# Replacements in a minibinder against DnrN

The target was DnrN, an iron-sulfur cluster repair protein from Pseudomonadota.

Target sequence: MTDFSVWEAAPFGATVDHILQRYHNVHRAQFEELVPLAQKVAQVHADTFPAEIAGLLADMRDELLMHMMKEERMLFPMINQGVGRGAAMPISVMMHEHEEHDRAIARLKELTGNFHAPEGACGSWTRLYALAKEMADDLNDHIHLENDILFARVLDS

Its site was a mostly helical surface, rich in methionine and bordered by charged side chains. Against it lay a two-helix minibinder of 66 residues.

Starting binder sequence: SDEREREIRRLLGLEDEAEPIFLPLVRELRDARQAGDRERAERTIRALVRVFRAFDRLLRASFALR

The target's Met66, Met69, Met74, Met78 and Met89 offered flexible, nonpolar surfaces, while its Asp62, Lys70, Arg73 and Glu97 supplied charges. Each candidate carried one replacement in the best binder so far, the incumbent, and was compared with it. All structures and changes in binding came from computation, not from measurement.

## Phe52→Ile

Taken on its own, Phe52→Ile was predicted to disfavor binding strongly. From the binder's second helix, the phenylalanine had nestled among the target's Lys70, Met74, Met89, Pro90 and Val93. With isoleucine, the binder could not be placed reliably, suggesting that this design depended on the broad ring.

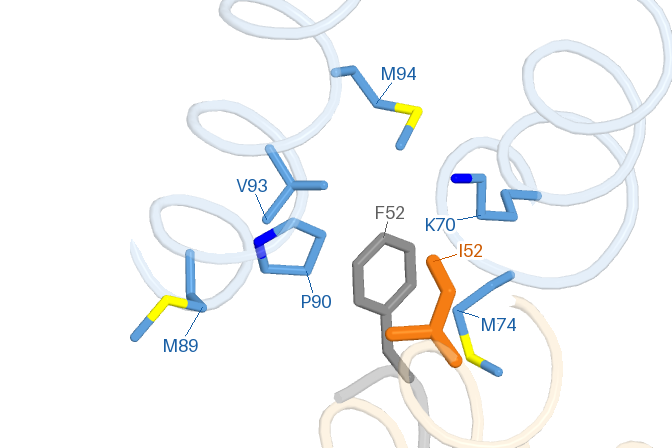
Phe52→Ile, with the old side chain gray, the new one orange, and target residues including Met74, Met89 and Pro90 blue. Each close-up shows one of several predicted models, with close polar atoms joined by dashes; only those that persist from model to model count as bonds in the text.

## Phe52→Val

For the Phe52→Val candidate, predicted affinity fell far below the incumbent's. No trustworthy arrangement of the complex emerged. Valine is nonpolar but smaller still than isoleucine, and probably could not span the patch from target Lys70 to Val93.

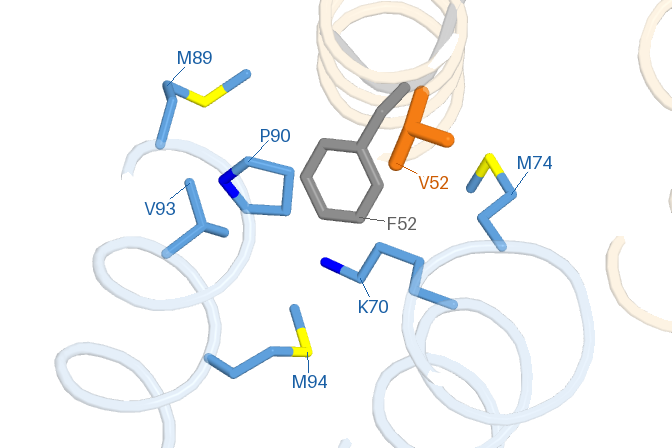
Phe52→Val, laid onto the earlier design's pose, near target Lys70, Met74 and Val93.

## Asp56→Tyr

With Asp56→Tyr, the binder was predicted to hold the target much less firmly. The aspartate, one turn beyond binder Phe52, had formed a salt bridge with target Lys70, despite lying near the target's negative Glu97. Tyrosine removed the charge and added bulk. Either could have hurt, and the candidate yielded no dependable pose to inspect.

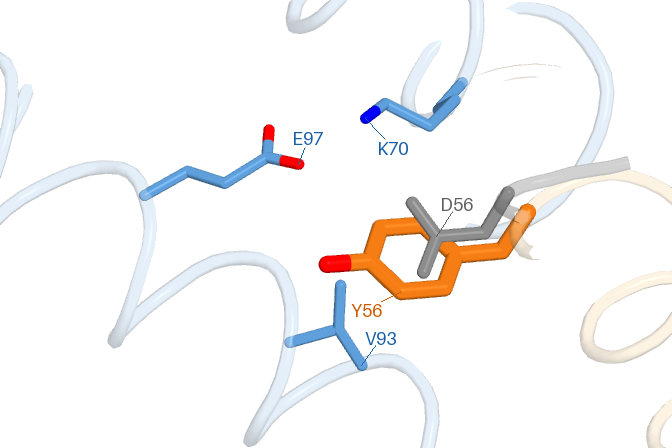
Asp56→Tyr beside target Lys70, Val93 and Glu97.

## Ile8→Glu

The Ile8→Glu candidate brought no predicted gain or loss, so the incumbent stayed. This first-helix isoleucine had rested against target Asp62, whereas glutamate found no lasting partner. Binder Arg4 also lost its salt bridge to target Asp59, and binder Leu12 left target Met69, suggesting that these contacts contributed little.

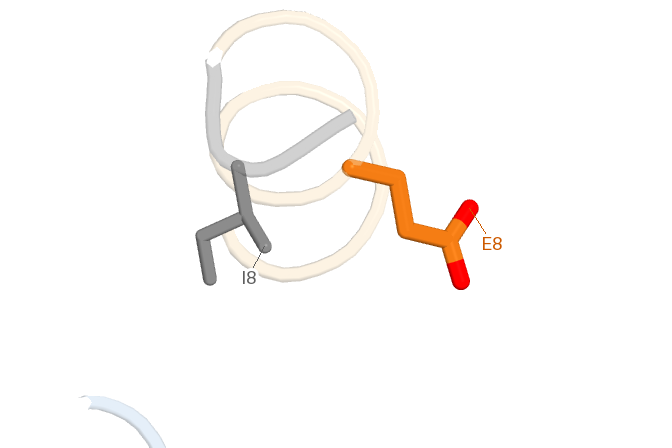
Ile8→Glu, with the old binder laid onto the new pose and no target residue close enough to draw.

## Leu11→Ile

By itself, Leu11→Ile appeared neutral for predicted binding and was not kept. The first-helix leucine had leaned on target Met66, while isoleucine only grazed target Met69. The original packing was apparently dispensable.

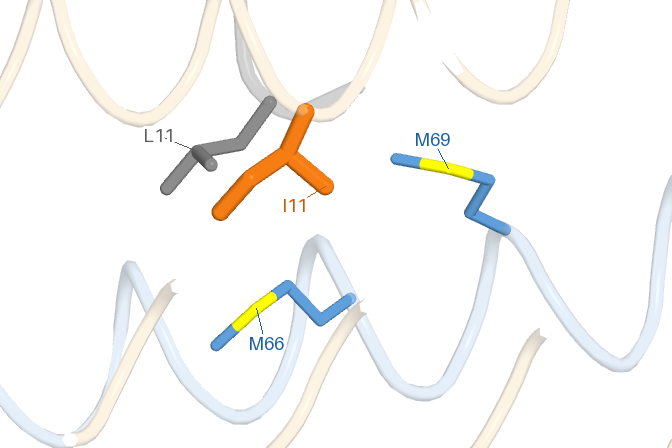
Leu11→Ile near target Met66 and Met69.

## Leu48→Gly

For Leu48→Gly, computed affinity fell relative to the incumbent. The second-helix leucine had covered target Met78, and glycine made no stable contact. The binder shifted, gaining contacts with target Val83 and Arg73 while losing others with target Asp59 and Met69. Both the missing nonpolar surface and glycine's tendency to loosen helices may have contributed.

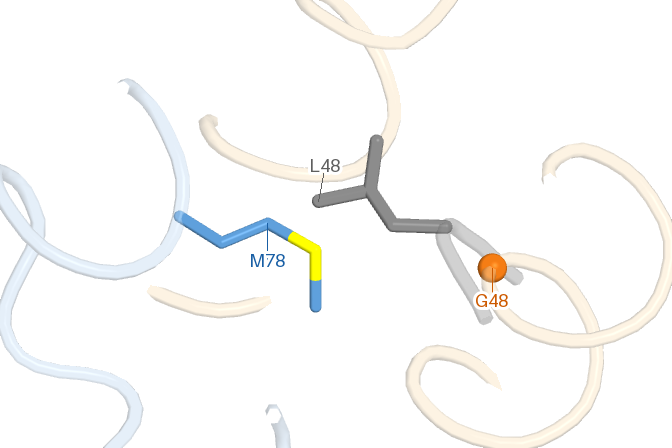
Leu48→Gly beside target Met78.

## Phe22→Leu

With Phe22→Leu, the modelled binder held the target less firmly. The first-helix ring had touched target Met74, and leucine reached both that residue and target Arg73. New packing appeared along the second helix, but salt bridges from binder Glu15 to target Arg73 and from binder Arg4 to target Asp59 disappeared. The added packing seemingly could not make up for the ring or those charge pairs.

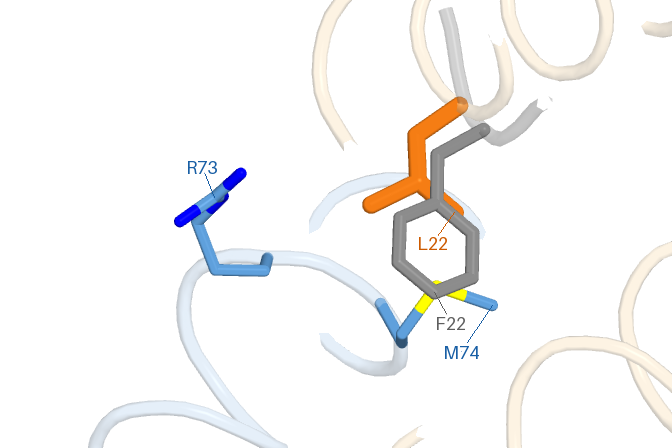
Phe22→Leu against target Arg73 and Met74.

## Asp56→Ile

The Asp56→Ile candidate was dropped, being predicted to bind worse. Isoleucine still lay against target Lys70 but could not pair with its charge, and binder Phe52 lost touch with that lysine too. Although binder Glu19 gained a salt bridge to target Arg73, the result suggested that packing alone was insufficient at position 56.

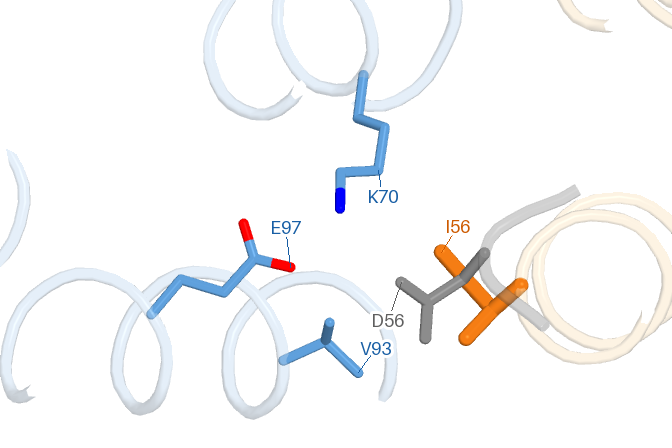
Asp56→Ile with target Lys70, Val93 and Glu97.

## Phe52→Ser

On its own, Phe52→Ser appeared to weaken modelled binding severely. No reliable pose was found. Small, polar serine presumably offered little to the target's methionines, proline and valine that had surrounded the ring.

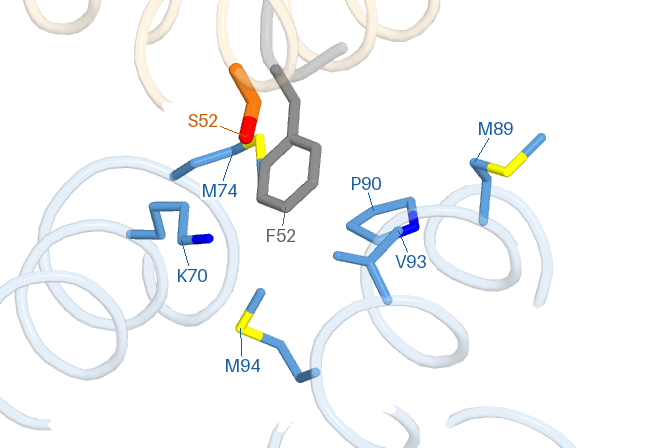
Phe52→Ser among target Met74, Met89, Pro90 and Val93.

## Arg60→Leu

For Arg60→Leu, predicted affinity stayed level, and the incumbent remained. The second-helix arginine had only brushed target Val93 and Glu97, and leucine made no persistent contact. In this design there seemed to be little to lose there.

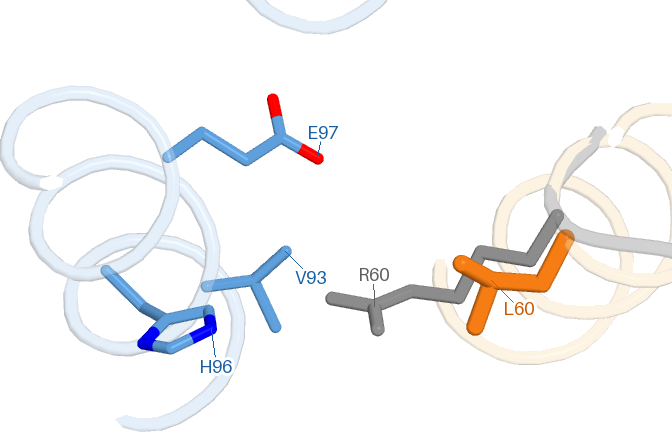
Arg60→Leu near target Val93, His96 and Glu97.

## Phe52→Asn

With Phe52→Asn, the binder was expected to hold the target far less firmly. Once more the complex could not be modelled with confidence. Asparagine's amide needs hydrogen-bond partners, which the largely nonpolar patch around target Met74 and Pro90 was unlikely to supply.

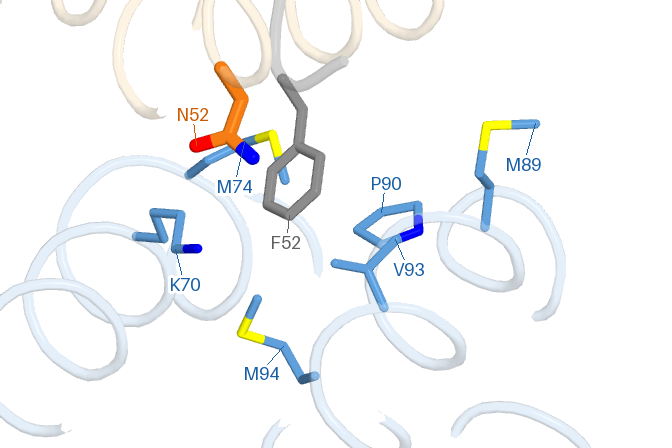
Phe52→Asn among target Met74, Met89, Pro90 and Met94.

## Ser62→Arg

The Ser62→Arg candidate was a keeper, predicted to bind better, and became the incumbent. Neither side chain, late in the second helix, touched the target consistently. Far away, binder Ser1 met target Glu32 and binder Glu5 formed a salt bridge with target Arg28, while first-helix contacts with target Asp59 and Met69 vanished. Arginine favors helices more than serine does, which may have helped, but the local contacts did not explain the gain.

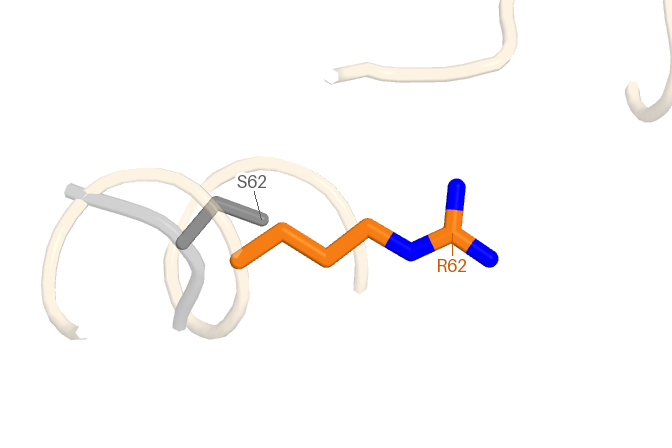
Ser62→Arg, with no target residue near enough to draw.

## Ile45→Glu

Taken alone, Ile45→Glu appeared to favor predicted binding, and it joined Arg62 in the incumbent. The second-helix isoleucine had touched target Val83 and Gly86, of which glutamate kept only Gly86. The pose shifted, bringing binder Val26 onto target Met78 and binder Leu29 onto target Val83 and Gly86. Binder Arg4 lost both a salt bridge with target Asp62 and an unfavorable approach to target Arg61. Since glutamate formed no salt bridge itself, the benefit plausibly came from this reseating.

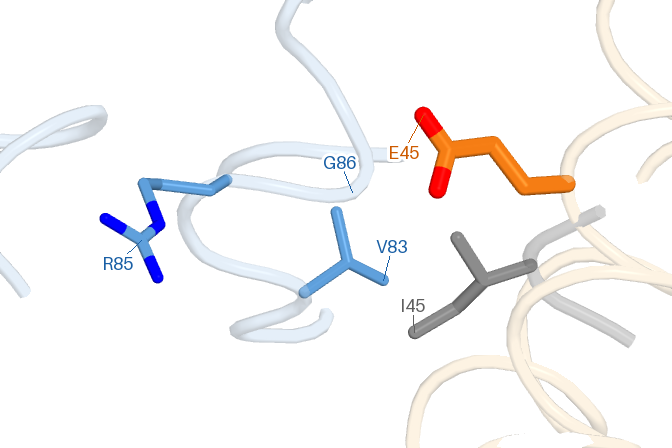
Ile45→Glu beside target Val83, Arg85 and Gly86.

## Glu15→Gln

For Glu15→Gln, computed affinity roughly matched the incumbent's, and glutamate stayed. By now this first-helix residue only skimmed target Arg73, its salt-bridge partner in the starting design. Glutamine was just as marginal against target Met69, so removing the charge probably sacrificed little.

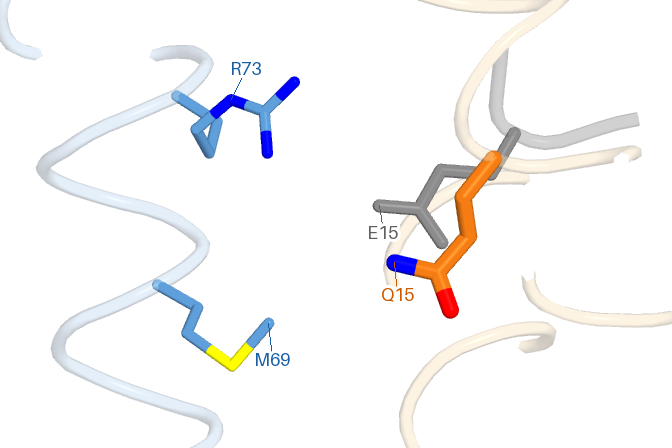
Glu15→Gln near target Met69 and Arg73.

## Asp56→Lys

With Asp56→Lys, the binder's predicted hold became far weaker. The new lysine still touched target Lys70, but a positive charge now stood where a complementary negative one had been. Binder Arg60 also lost a salt bridge it had acquired with target Glu97. Together with the tyrosine and isoleucine results, this pointed to a need for negative charge at position 56.

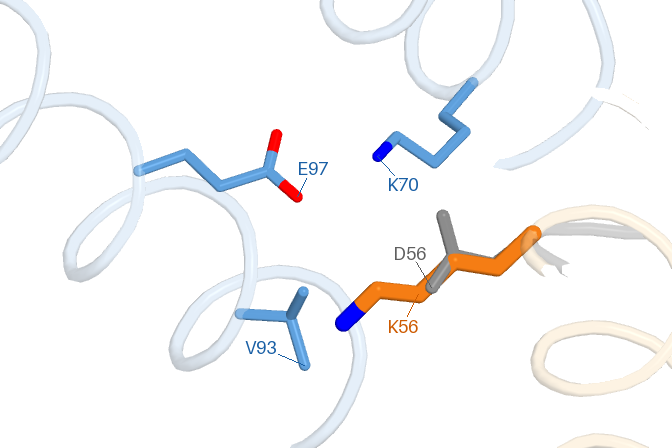
Asp56→Lys alongside target Lys70, Val93 and Glu97.

## Arg33→Lys

The Arg33→Lys candidate offered neither gain nor loss in predicted binding and was set aside. The first-helix arginine had pressed against target Val83 and hydrogen-bonded to its backbone. Lysine preserved only the packing, implying that the hydrogen bond was not essential.

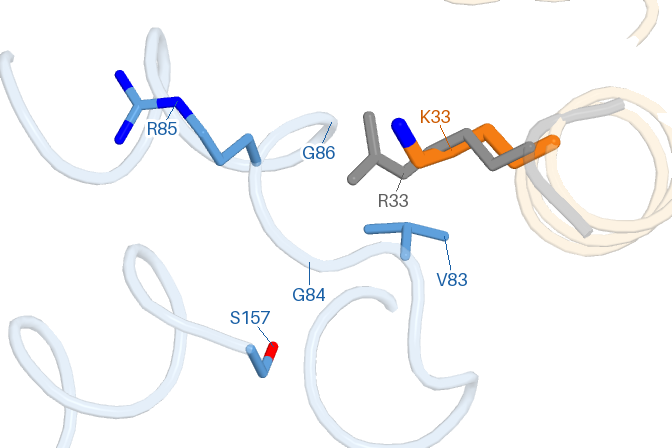
Arg33→Lys beside target Val83, Gly84, Arg85 and Gly86.

## Pro20→Ala

As a single replacement, Pro20→Ala was predicted to favor binding strongly, and it entered the incumbent. Neither residue made sustained contact with the target, but their first-helix neighbors gained some. Binder Asp16 formed a salt bridge with target Arg73, binder Glu19 settled against the same arginine, and binder Leu23 reached target Pro77. Proline lacks the backbone amide hydrogen that helices use for bonding and often bends them. Alanine probably allowed a more regular helix that presented these neighbors better.

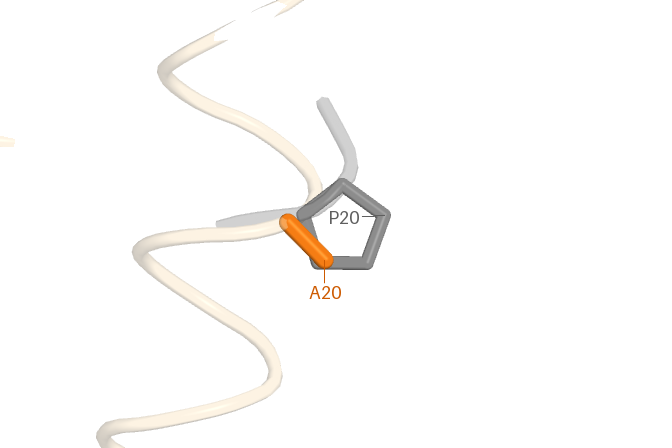
Pro20→Ala, with no target residue within drawing distance.

## Arg33→Tyr

For Arg33→Tyr, expected affinity stayed level, so arginine remained. Tyrosine kept the packing against target Val83, extended it to target Gly86, and moved the backbone hydrogen bond from the former to the latter. Binder Glu45 meanwhile lost its contact with that glycine, in what looked like an even exchange.

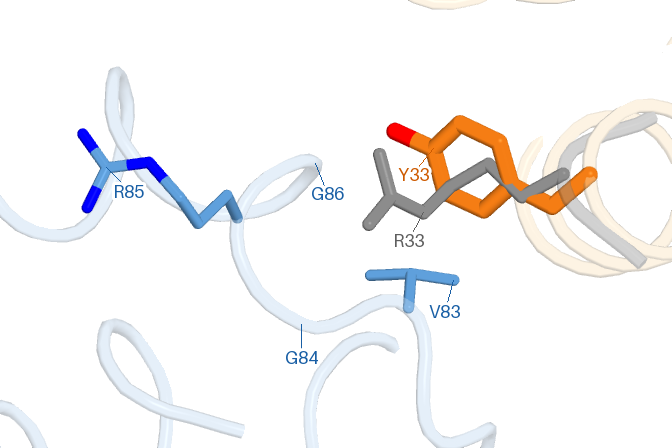
Arg33→Tyr next to target Val83, Gly84, Arg85 and Gly86.

## Phe52→Ile

With Phe52→Ile, the binder was now predicted to hold the target about as firmly as the incumbent, which kept its place. Isoleucine retained target Met74 and Pro90 but gave up the ring's contacts with target Lys70, Met89, Val93 and Met94. The same replacement had been very damaging in the starting design. The intervening replacements had plausibly secured the rest of the interface enough to tolerate a smaller side chain, showing how much an outcome could depend on its background.

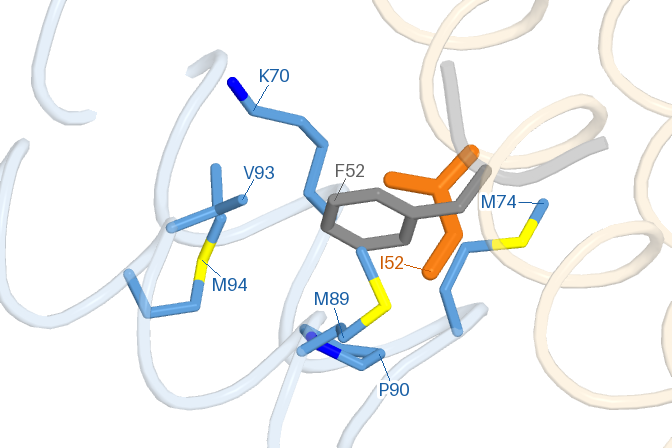
Phe52→Ile amid target Lys70, Met74, Met89, Pro90, Val93 and Met94.

## The resulting design

The best design combined Ser62→Arg, Ile45→Glu and Pro20→Ala. It was predicted to bind far better than the starting binder, and its interface was modelled with confidence.

Final binder sequence: SDEREREIRRLLGLEDEAEAIFLPLVRELRDARQAGDRERAERTERALVRVFRAFDRLLRARFALR

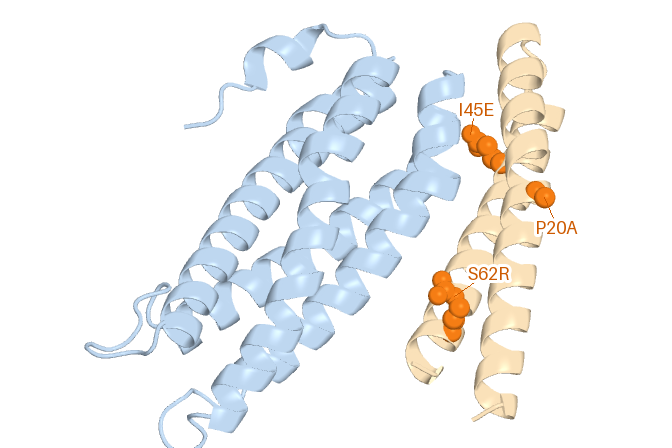
The whole final complex, with the target pale blue, the binder pale orange, and side chains that differ from the start as orange spheres.

## What DnrN wanted from a binder

The predictions favored a nonpolar center with a well-placed negative charge. Binder Phe52 covered the patch around target Met74, Met89 and Pro90, while binder Asp56 paired with target Lys70. An aromatic ring did better than leucine at binder position 22, and leucine did better than glycine at 48. Binder Phe55, Leu59 and Phe63 extended the packing toward target Met66, although no replacement tested them.

Around that center, the predictions favored helix-friendly alanine at binder position 20, where neighboring Asp16 and Glu19 could engage target Arg73, along with glutamate at 45 and arginine at 62. These gains all seemed indirect, arising through helix shape or seating. Binder positions 8, 11, 15, 33 and 60 tolerated the replacements tried without benefiting from them.

The computed outcomes argued against proline at binder position 20, glycine at 48, and a neutral or positive side chain at 56. They also argued against small or polar residues at 52, where even isoleucine was tolerated only after the binder had improved elsewhere.